A nanobody against an autophagy-related protein

Target, a eukaryotic autophagy-related protein or one domain of it: MAKSSFKMEHPLERRQAEAARIREKYPDRIPVIVERAEKSDVPEIDKKKYLVPADLTVGQFVYVVRKRIKLSPEKAIFIFVKNMLPPTAAIMSGVYEEYKDEDGFLYMSYSGENTFGMMI

Starting binder, a 124-residue nanobody: QVQLQESGGGLVQAGGSLRLSCATSTHLSNLQFVAWFRQAPGKEREFVAVLLIGYNRTDYANSVKNRFTISRDNAKNTVYLQMNSLKPEDTAVYYCAALLLGRPITKNLDNANWGQGTQVTVSS

In silico complex, binder last:
């Protein structure tokens, strides 16, 4: 199991309680943890926890992450869940239901376009 | 099972061009990516280029950047590798690999489907 920084900083019980609280208070939102993949050349994100509209597409969420890290317009990022690239047209609520962690958060990582070849 | 078939290899003089094709048995939209690798005798297989299907983005090995271009034709379920300004160092068997949506990405692409390879020989 690759440990995320968020998982290392917060015990399971606290993560479970927080995800449950978010889902109860905001039932139309998806609790997502976003972290930079190791050895990526793109900026590290300063905020990891997002409440994402359930009907947002993966592609739209990629845009949100791009804006948050202030990435140059010519550069791209790719977002992974459980070492897979979800389809950009997939709906975040669907991705959440299929790949959510035992703690109730959906964990995603991002990497830059110039590092994908090194990953494979 | 996804089947991949490379074609377009051959003998070409240095400075020349060649276009490789990787025909897939499935719609490209069912794939996370299609990648090209190459292997010369006595050497390890090395990454050449990748097309990330859903993102429509590409990445290249430094040794081929600005000389090789990866592209696609969705109607033909085919990915291409345009190789320009070929050098003797580009001589190798070229393989395509594709990973279905939902399969984990691994370093050796153990979950990917691979073609049989096509020989490219660049003479001085």
């Amino acid at each position: 199991m690759a440990k995320s920084s968020f998982k290392m900083e917060h015990p399971l019980e606290r993560r479970q309680a927080e995800a449950a609280r978010i889902r109860e208070k905001y039932p139309d939102r998806i609790p997502v943890i976003v972290e930079r993949a190791e050895k990526s050349d793109v900026p590290e994100i300063d905020k990891k926890k997002y409440l994402v509209p359930a009907d947002l597409t993966v592609g739209q969420f990629v845009y949100v992450v791009r804006k948050r890290i202030k990435l140059s317009p010519e550069k791209a990022i790719f977002i992974f869940v459980k070492n897979m690239l979800p389809p950009t047209a997939a709906i975040m609520s669907g991705v959440y239901e299929e790949y959510k962690d035992e703690d109730g958060f959906l964990y995603m990582s991002y990497s830059g376009e110039n590092t994908f070849g090194m990953m494979i | 099972q996804v089947q991949l078939q490379e074609s377009g290899g051959g003998l070409v003089q240095a400075g020349g061009s060649l276009r490789l094709s990787c025909a897939t048995s499935t719609h490209l939209s069912n794939l996370q990516f299609v990648a090209w690798f190459r292997q010369a005798p006595g050497k390890e297989r090395e990454f050449v280029a990748v097309l990330l299907i859903g993102y429509n983005r590409t990445d290249y090995a430094n040794s081929v950047k600005n000389r090789f271009t990866i592209s696609r034709d969705n109607a033909k379920n085919t990915v291409y590798l345009q190789m320009n300004s070929l050098k003797p160092e580009d001589t190798a068997v070229y393989y395509c690999a594709a990973l279905l949506l939902g399969r984990p990405i691994t370093k050796n692409l153990d979950n990917a489907n691979w073609g049989q390879g096509t020989q490219v020989t660049v003479s001085s």

The site on the target was largely hydrophobic. It combined a strand (Phe78 to Phe80), the loop after it (Lys82 to Thr88), helical residues including Val62, and the C-terminal stretch carrying Phe116, Met119 and Ile120. The nanobody met it with all three CDR loops and some framework residues. Numbering runs sequentially along each chain and follows no antibody scheme.

All structures and binding effects described here came from computational prediction, not from experiments. Each round made one swap in the template, meaning the best design up to that point.

1. I105N, in CDR3, was predicted to impair binding severely. The binder's Ile105 had packed against target Phe80, Leu85 and Phe116, and its backbone had hydrogen-bonded to that of Asn83. With asparagine, no reliable bound arrangement emerged, so its contacts could not be read. A polar amide was probably a poor substitute among these hydrophobic groups. The starting design remained the template.

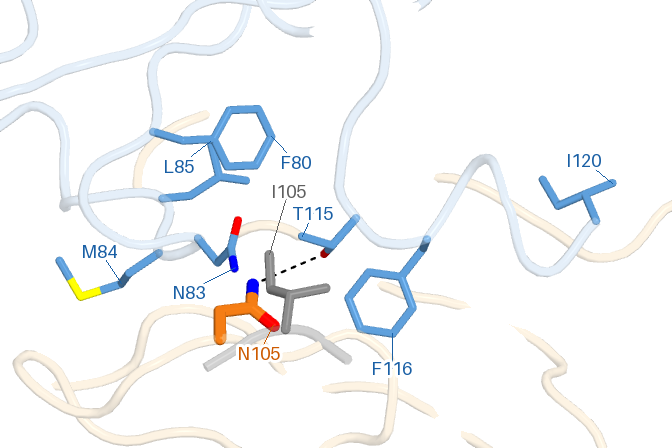
The I105N swap near target Phe80, Leu85 and Phe116, with the old side chain in gray, the new one in orange and target residues in blue. These views use one predicted model apiece and draw its polar contacts as dashes; only those that persist from model to model count as bonds in the text.

2. L101Q, also in CDR3, ranked better and became the template. Leucine and glutamine both rested against target Pro87, while the binder's Gln32 lost its packing on Leu85. These contacts did not explain the gain, though a polar tip may have been more comfortable here if it was partly exposed to water.

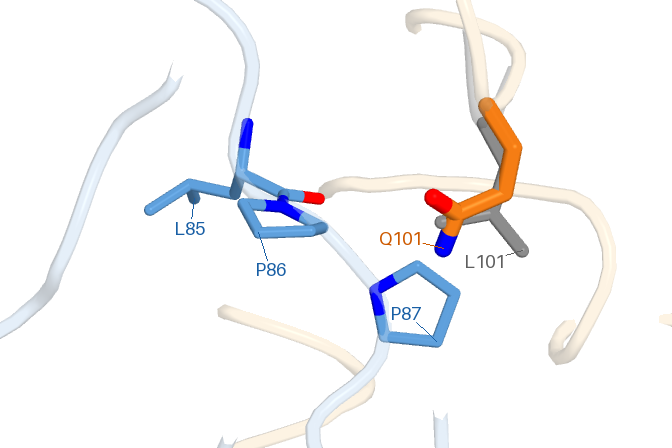
The L101Q swap beside target Leu85, Pro86 and Pro87.

3. L52F, in CDR2, was predicted to improve binding and was carried forward. Leucine had touched target Phe78 and Phe116; phenylalanine kept both and also reached Leu85. Nearby, binder Ala35 and Phe47 gained contact with Phe116, while Phe33 and Phe47 drew away from Ile120. The larger, flat ring probably filled the space between the target's aromatic residues more completely.

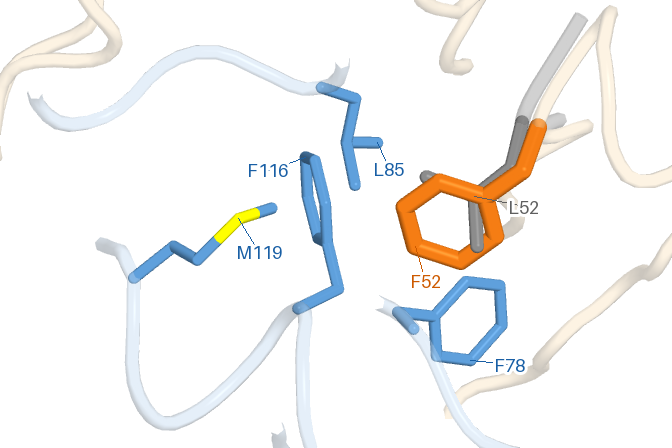
The L52F swap among target Phe78, Leu85, Phe116 and Met119.

4. R103F, in CDR3, was predicted to be neutral, so the template kept arginine. That residue had only grazed target Asn83 and Met84, and phenylalanine just brushed Met84. With so little contact, exchanging a charge for a ring apparently mattered little.

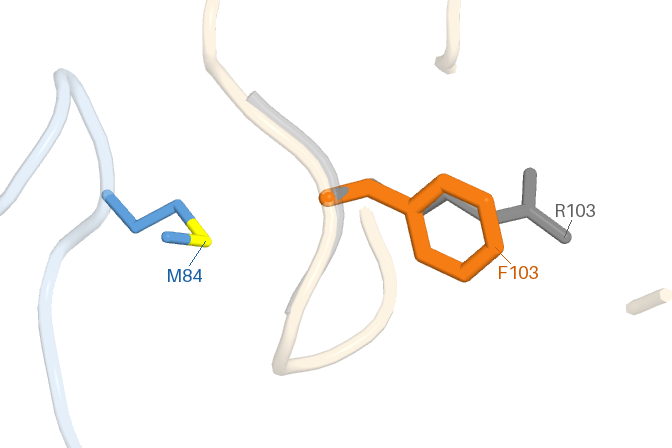
The R103F swap near target Met84.

5. With Q101M, the design was expected to be a weaker binder, and glutamine stayed. Methionine lay against target Pro87 just as glutamine had. Both hydrophobic residues tried here, leucine and methionine, had now ranked below glutamine, which suggested a preference for polarity that the contacts alone did not reveal.

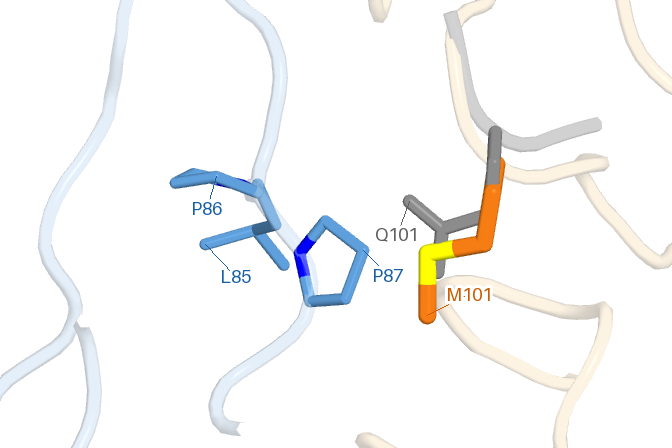
The Q101M swap next to target Leu85, Pro86 and Pro87.

6. Q32M, in CDR1, ranked far worse and was dropped. The binder's Gln32 had packed on target Met84 and hydrogen-bonded to the backbone of Leu85. Methionine touched Leu85 but could not replace that bond. Binder Tyr55 also switched its hydrogen bond from the Ile79 backbone to that of Pro86. The likeliest cost was the loss of the amide that secured CDR1 to the target's loop.

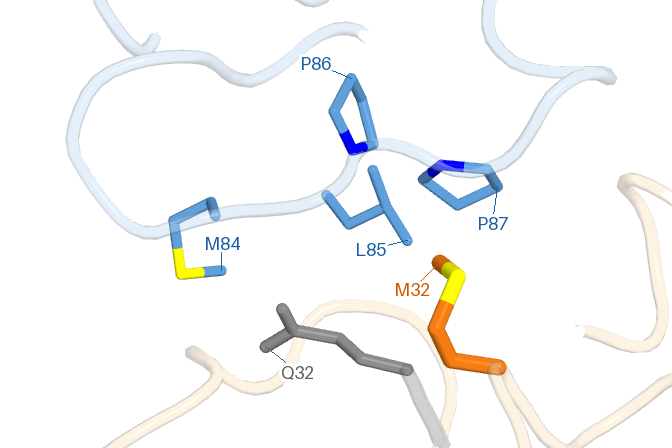
The Q32M swap alongside target Met84, Leu85, Pro86 and Pro87.

7. R103A was predicted to be deleterious, leaving the template unchanged. Alanine made the same marginal contact with target Asn83 and Met84 as arginine, so the interface offered no explanation. Since phenylalanine had been tolerated, a large side chain may have helped support the shape of CDR3.

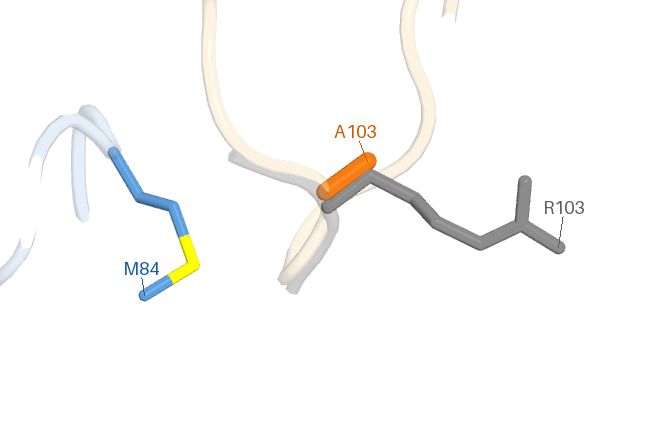
The R103A swap close to target Met84.

8. F33L, in CDR1, was expected to give a much weaker binder and was not kept. Leucine still touched target Phe116, as phenylalanine had, but binder Ala35 lost its contact with that residue. A new salt bridge between binder Arg57 and target Glu113 did not compensate. The aromatic ring probably enclosed Phe116 in a way the smaller, branched side chain could not.

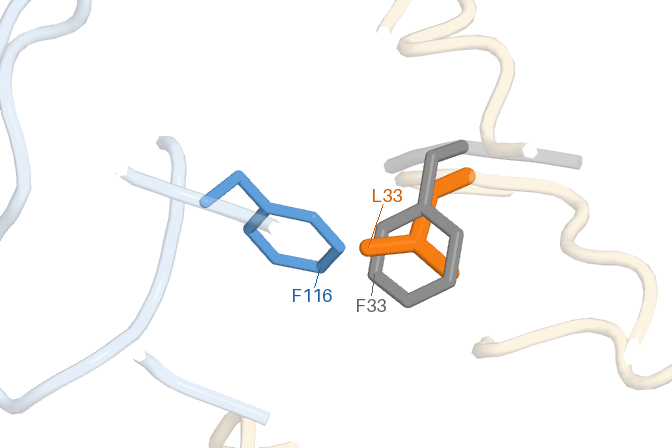
The F33L swap against target Phe116.

9. For F52H, the prediction was a large impairment of binding, so phenylalanine remained. Histidine kept the contacts with target Phe78 and Phe116 but no longer reached Leu85. A ring alone was evidently not enough: this smaller, polar one likely filled less space and was costly to bury among hydrophobic neighbors.

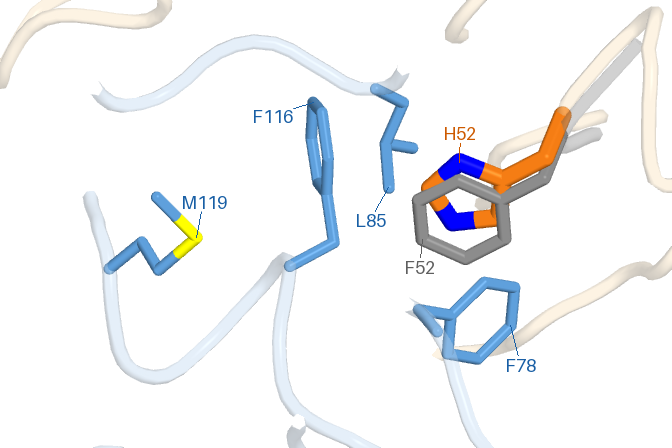
The F52H swap amid target Phe78, Leu85, Phe116 and Met119.

10. V50I, in CDR2, ranked about level with the template and was not adopted. Both side chains packed against target Phe116, although binder Ala35 lost touch with it after the swap. The extra carbon seemed to be accommodated without adding anything useful.

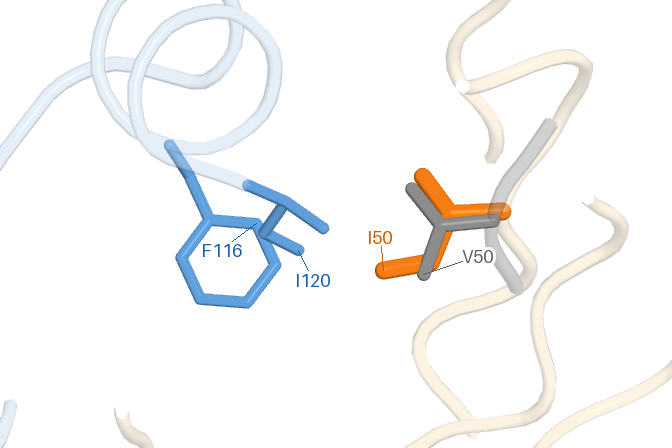
The V50I swap near target Phe116 and Ile120.

11. R57K, in CDR2, was predicted to leave binding essentially unchanged, and arginine was retained. Lysine preserved the packing on target Ala76 and Phe78. It gave up arginine's hydrogen bond to the Glu74 backbone, but also avoided a close approach to the like charge of target Arg66. The two effects may have cancelled, or both may have been minor.

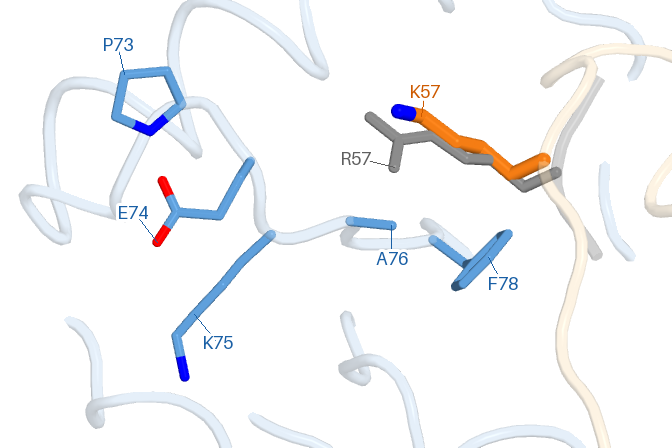
The R57K swap by target Glu74, Ala76 and Phe78.

12. F52M ranked worse, and the template again kept phenylalanine. Methionine reached the same three target residues, Phe78, Leu85 and Phe116. However, binder Ala35 and Phe47 lost Phe116, and Phe33 and Phe47 returned to Ile120, much as with the original leucine. Together, the variants suggested that position 52 benefited from a side chain that was both hydrophobic and aromatic.

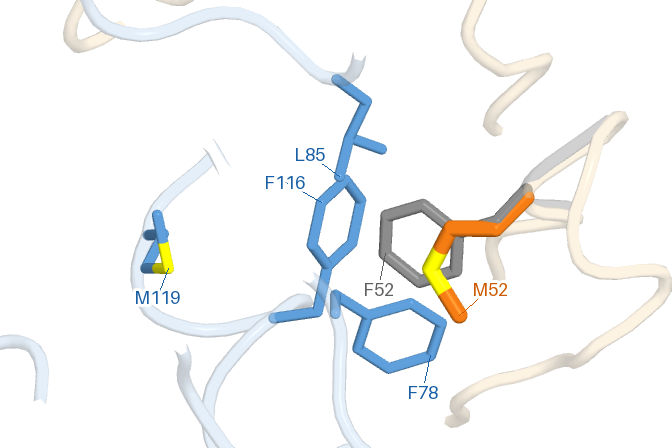
The F52M swap with target Phe78, Leu85, Phe116 and Met119.

13. Y55F, in CDR2, was predicted to be neutral and was left aside. The binder's Tyr55 had packed against target Val62, Ile77, Phe78, Leu85 and Thr88 and hydrogen-bonded to the Ile79 backbone. Phenylalanine kept only Phe78, Leu85 and Thr88. The hydroxyl therefore seemed to contribute little overall, perhaps because its bond only repaid the cost of leaving water.

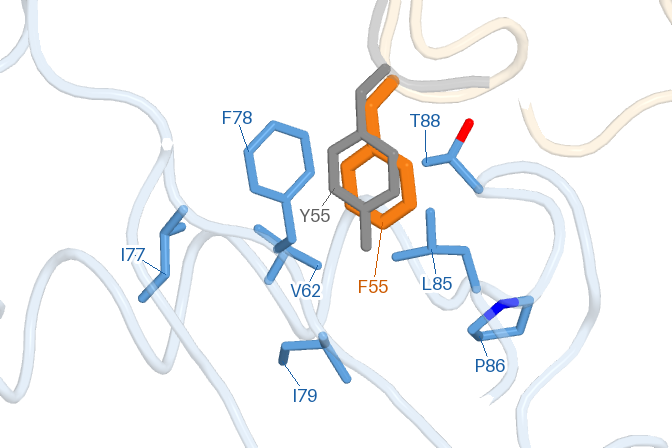
The Y55F swap among target Val62, Ile77, Phe78, Ile79, Leu85 and Thr88.

14. K107Y, in CDR3, was predicted to impair binding, so lysine stayed. Both residues packed on target Ile120, and the variant even gained hydrogen bonds from binder Asp59 and Lys65 to target Asn114. The contacts left the decline unexplained, a reminder that additional hydrogen bonds need not make a better design.

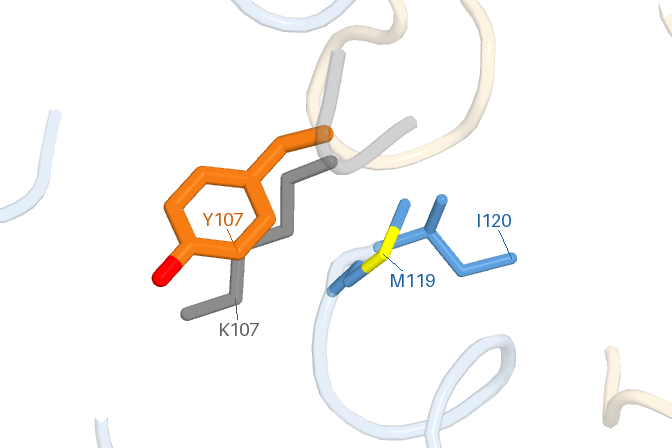
The K107Y swap beside target Met119 and Ile120.

15. Y55H was expected to make a weaker binder and was discarded. Histidine touched target Phe78, Leu85 and Thr88, losing Val62, Ile77 and the bond to Ile79. Phenylalanine had lost the same contacts without penalty, so the difference probably lay in histidine's smaller size and greater polarity.

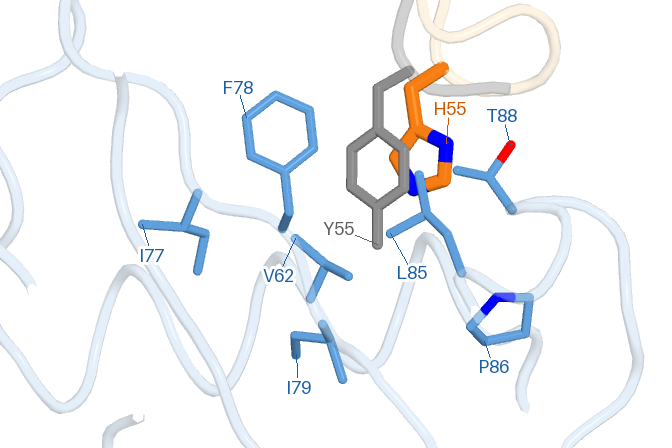
The Y55H swap near target Val62, Phe78, Ile79, Leu85 and Thr88.

16. Y55W was predicted to improve binding greatly and became the template. Tryptophan kept tyrosine's contacts with target Val62, Phe78, Leu85 and Thr88, packed on Ile79 in place of Ile77, and hydrogen-bonded to the backbone of Pro86 instead of Ile79. Binder Gly54 also gained a backbone-to-backbone hydrogen bond with Thr88. The broad indole ring likely filled this pocket better while placing its NH within reach of a carbonyl.

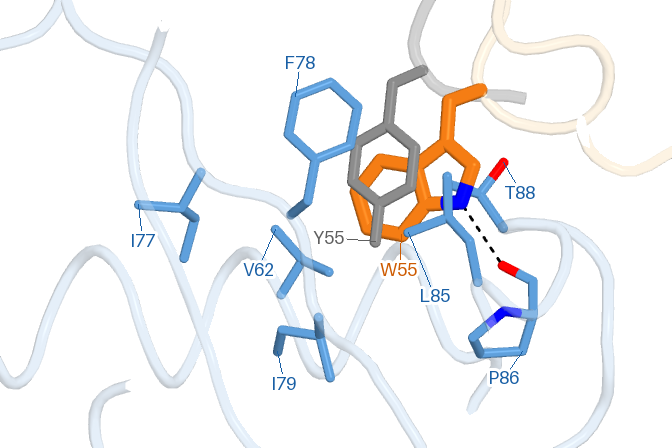
The Y55W swap surrounded by target Val62, Phe78, Ile79, Leu85, Pro86 and Thr88.

The best design overall carried L101Q, L52F and Y55W. It ranked far better than the starting nanobody, and its interface was predicted with confidence.

Final binder: QVQLQESGGGLVQAGGSLRLSCATSTHLSNLQFVAWFRQAPGKEREFVAVLFIGWNRTDYANSVKNRFTISRDNAKNTVYLQMNSLKPEDTAVYYCAALLQGRPITKNLDNANWGQGTQVTVSS

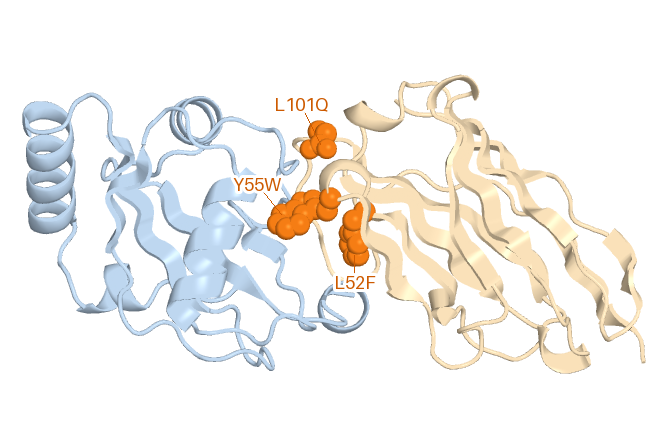
The final complex, with the target in pale blue, the binder in pale orange and the side chains that differ from the start as orange spheres.

The predictions favored a hydrophobic, strongly aromatic binder surface built around target Phe78, Leu85 and Phe116. On the binder, that meant tryptophan at 55 in the pocket by Val62 and Ile79, phenylalanine at 52 bridging Phe78, Leu85 and Phe116, phenylalanine at 33 against Phe116, and isoleucine at 105 against Phe80. Along the target's loop they favored glutamine, at 32 to bond with the Leu85 backbone and at 101 beside Pro87.

Valine or isoleucine served at binder position 50, arginine or lysine at 57, and arginine or phenylalanine at 103. The predictions argued against small polar side chains at 52, 55 and 105, against giving up the ring at 33 or 52, and against methionine in place of either glutamine. Alanine at 103 and tyrosine at 107 were also disfavored, for reasons the contacts did not show.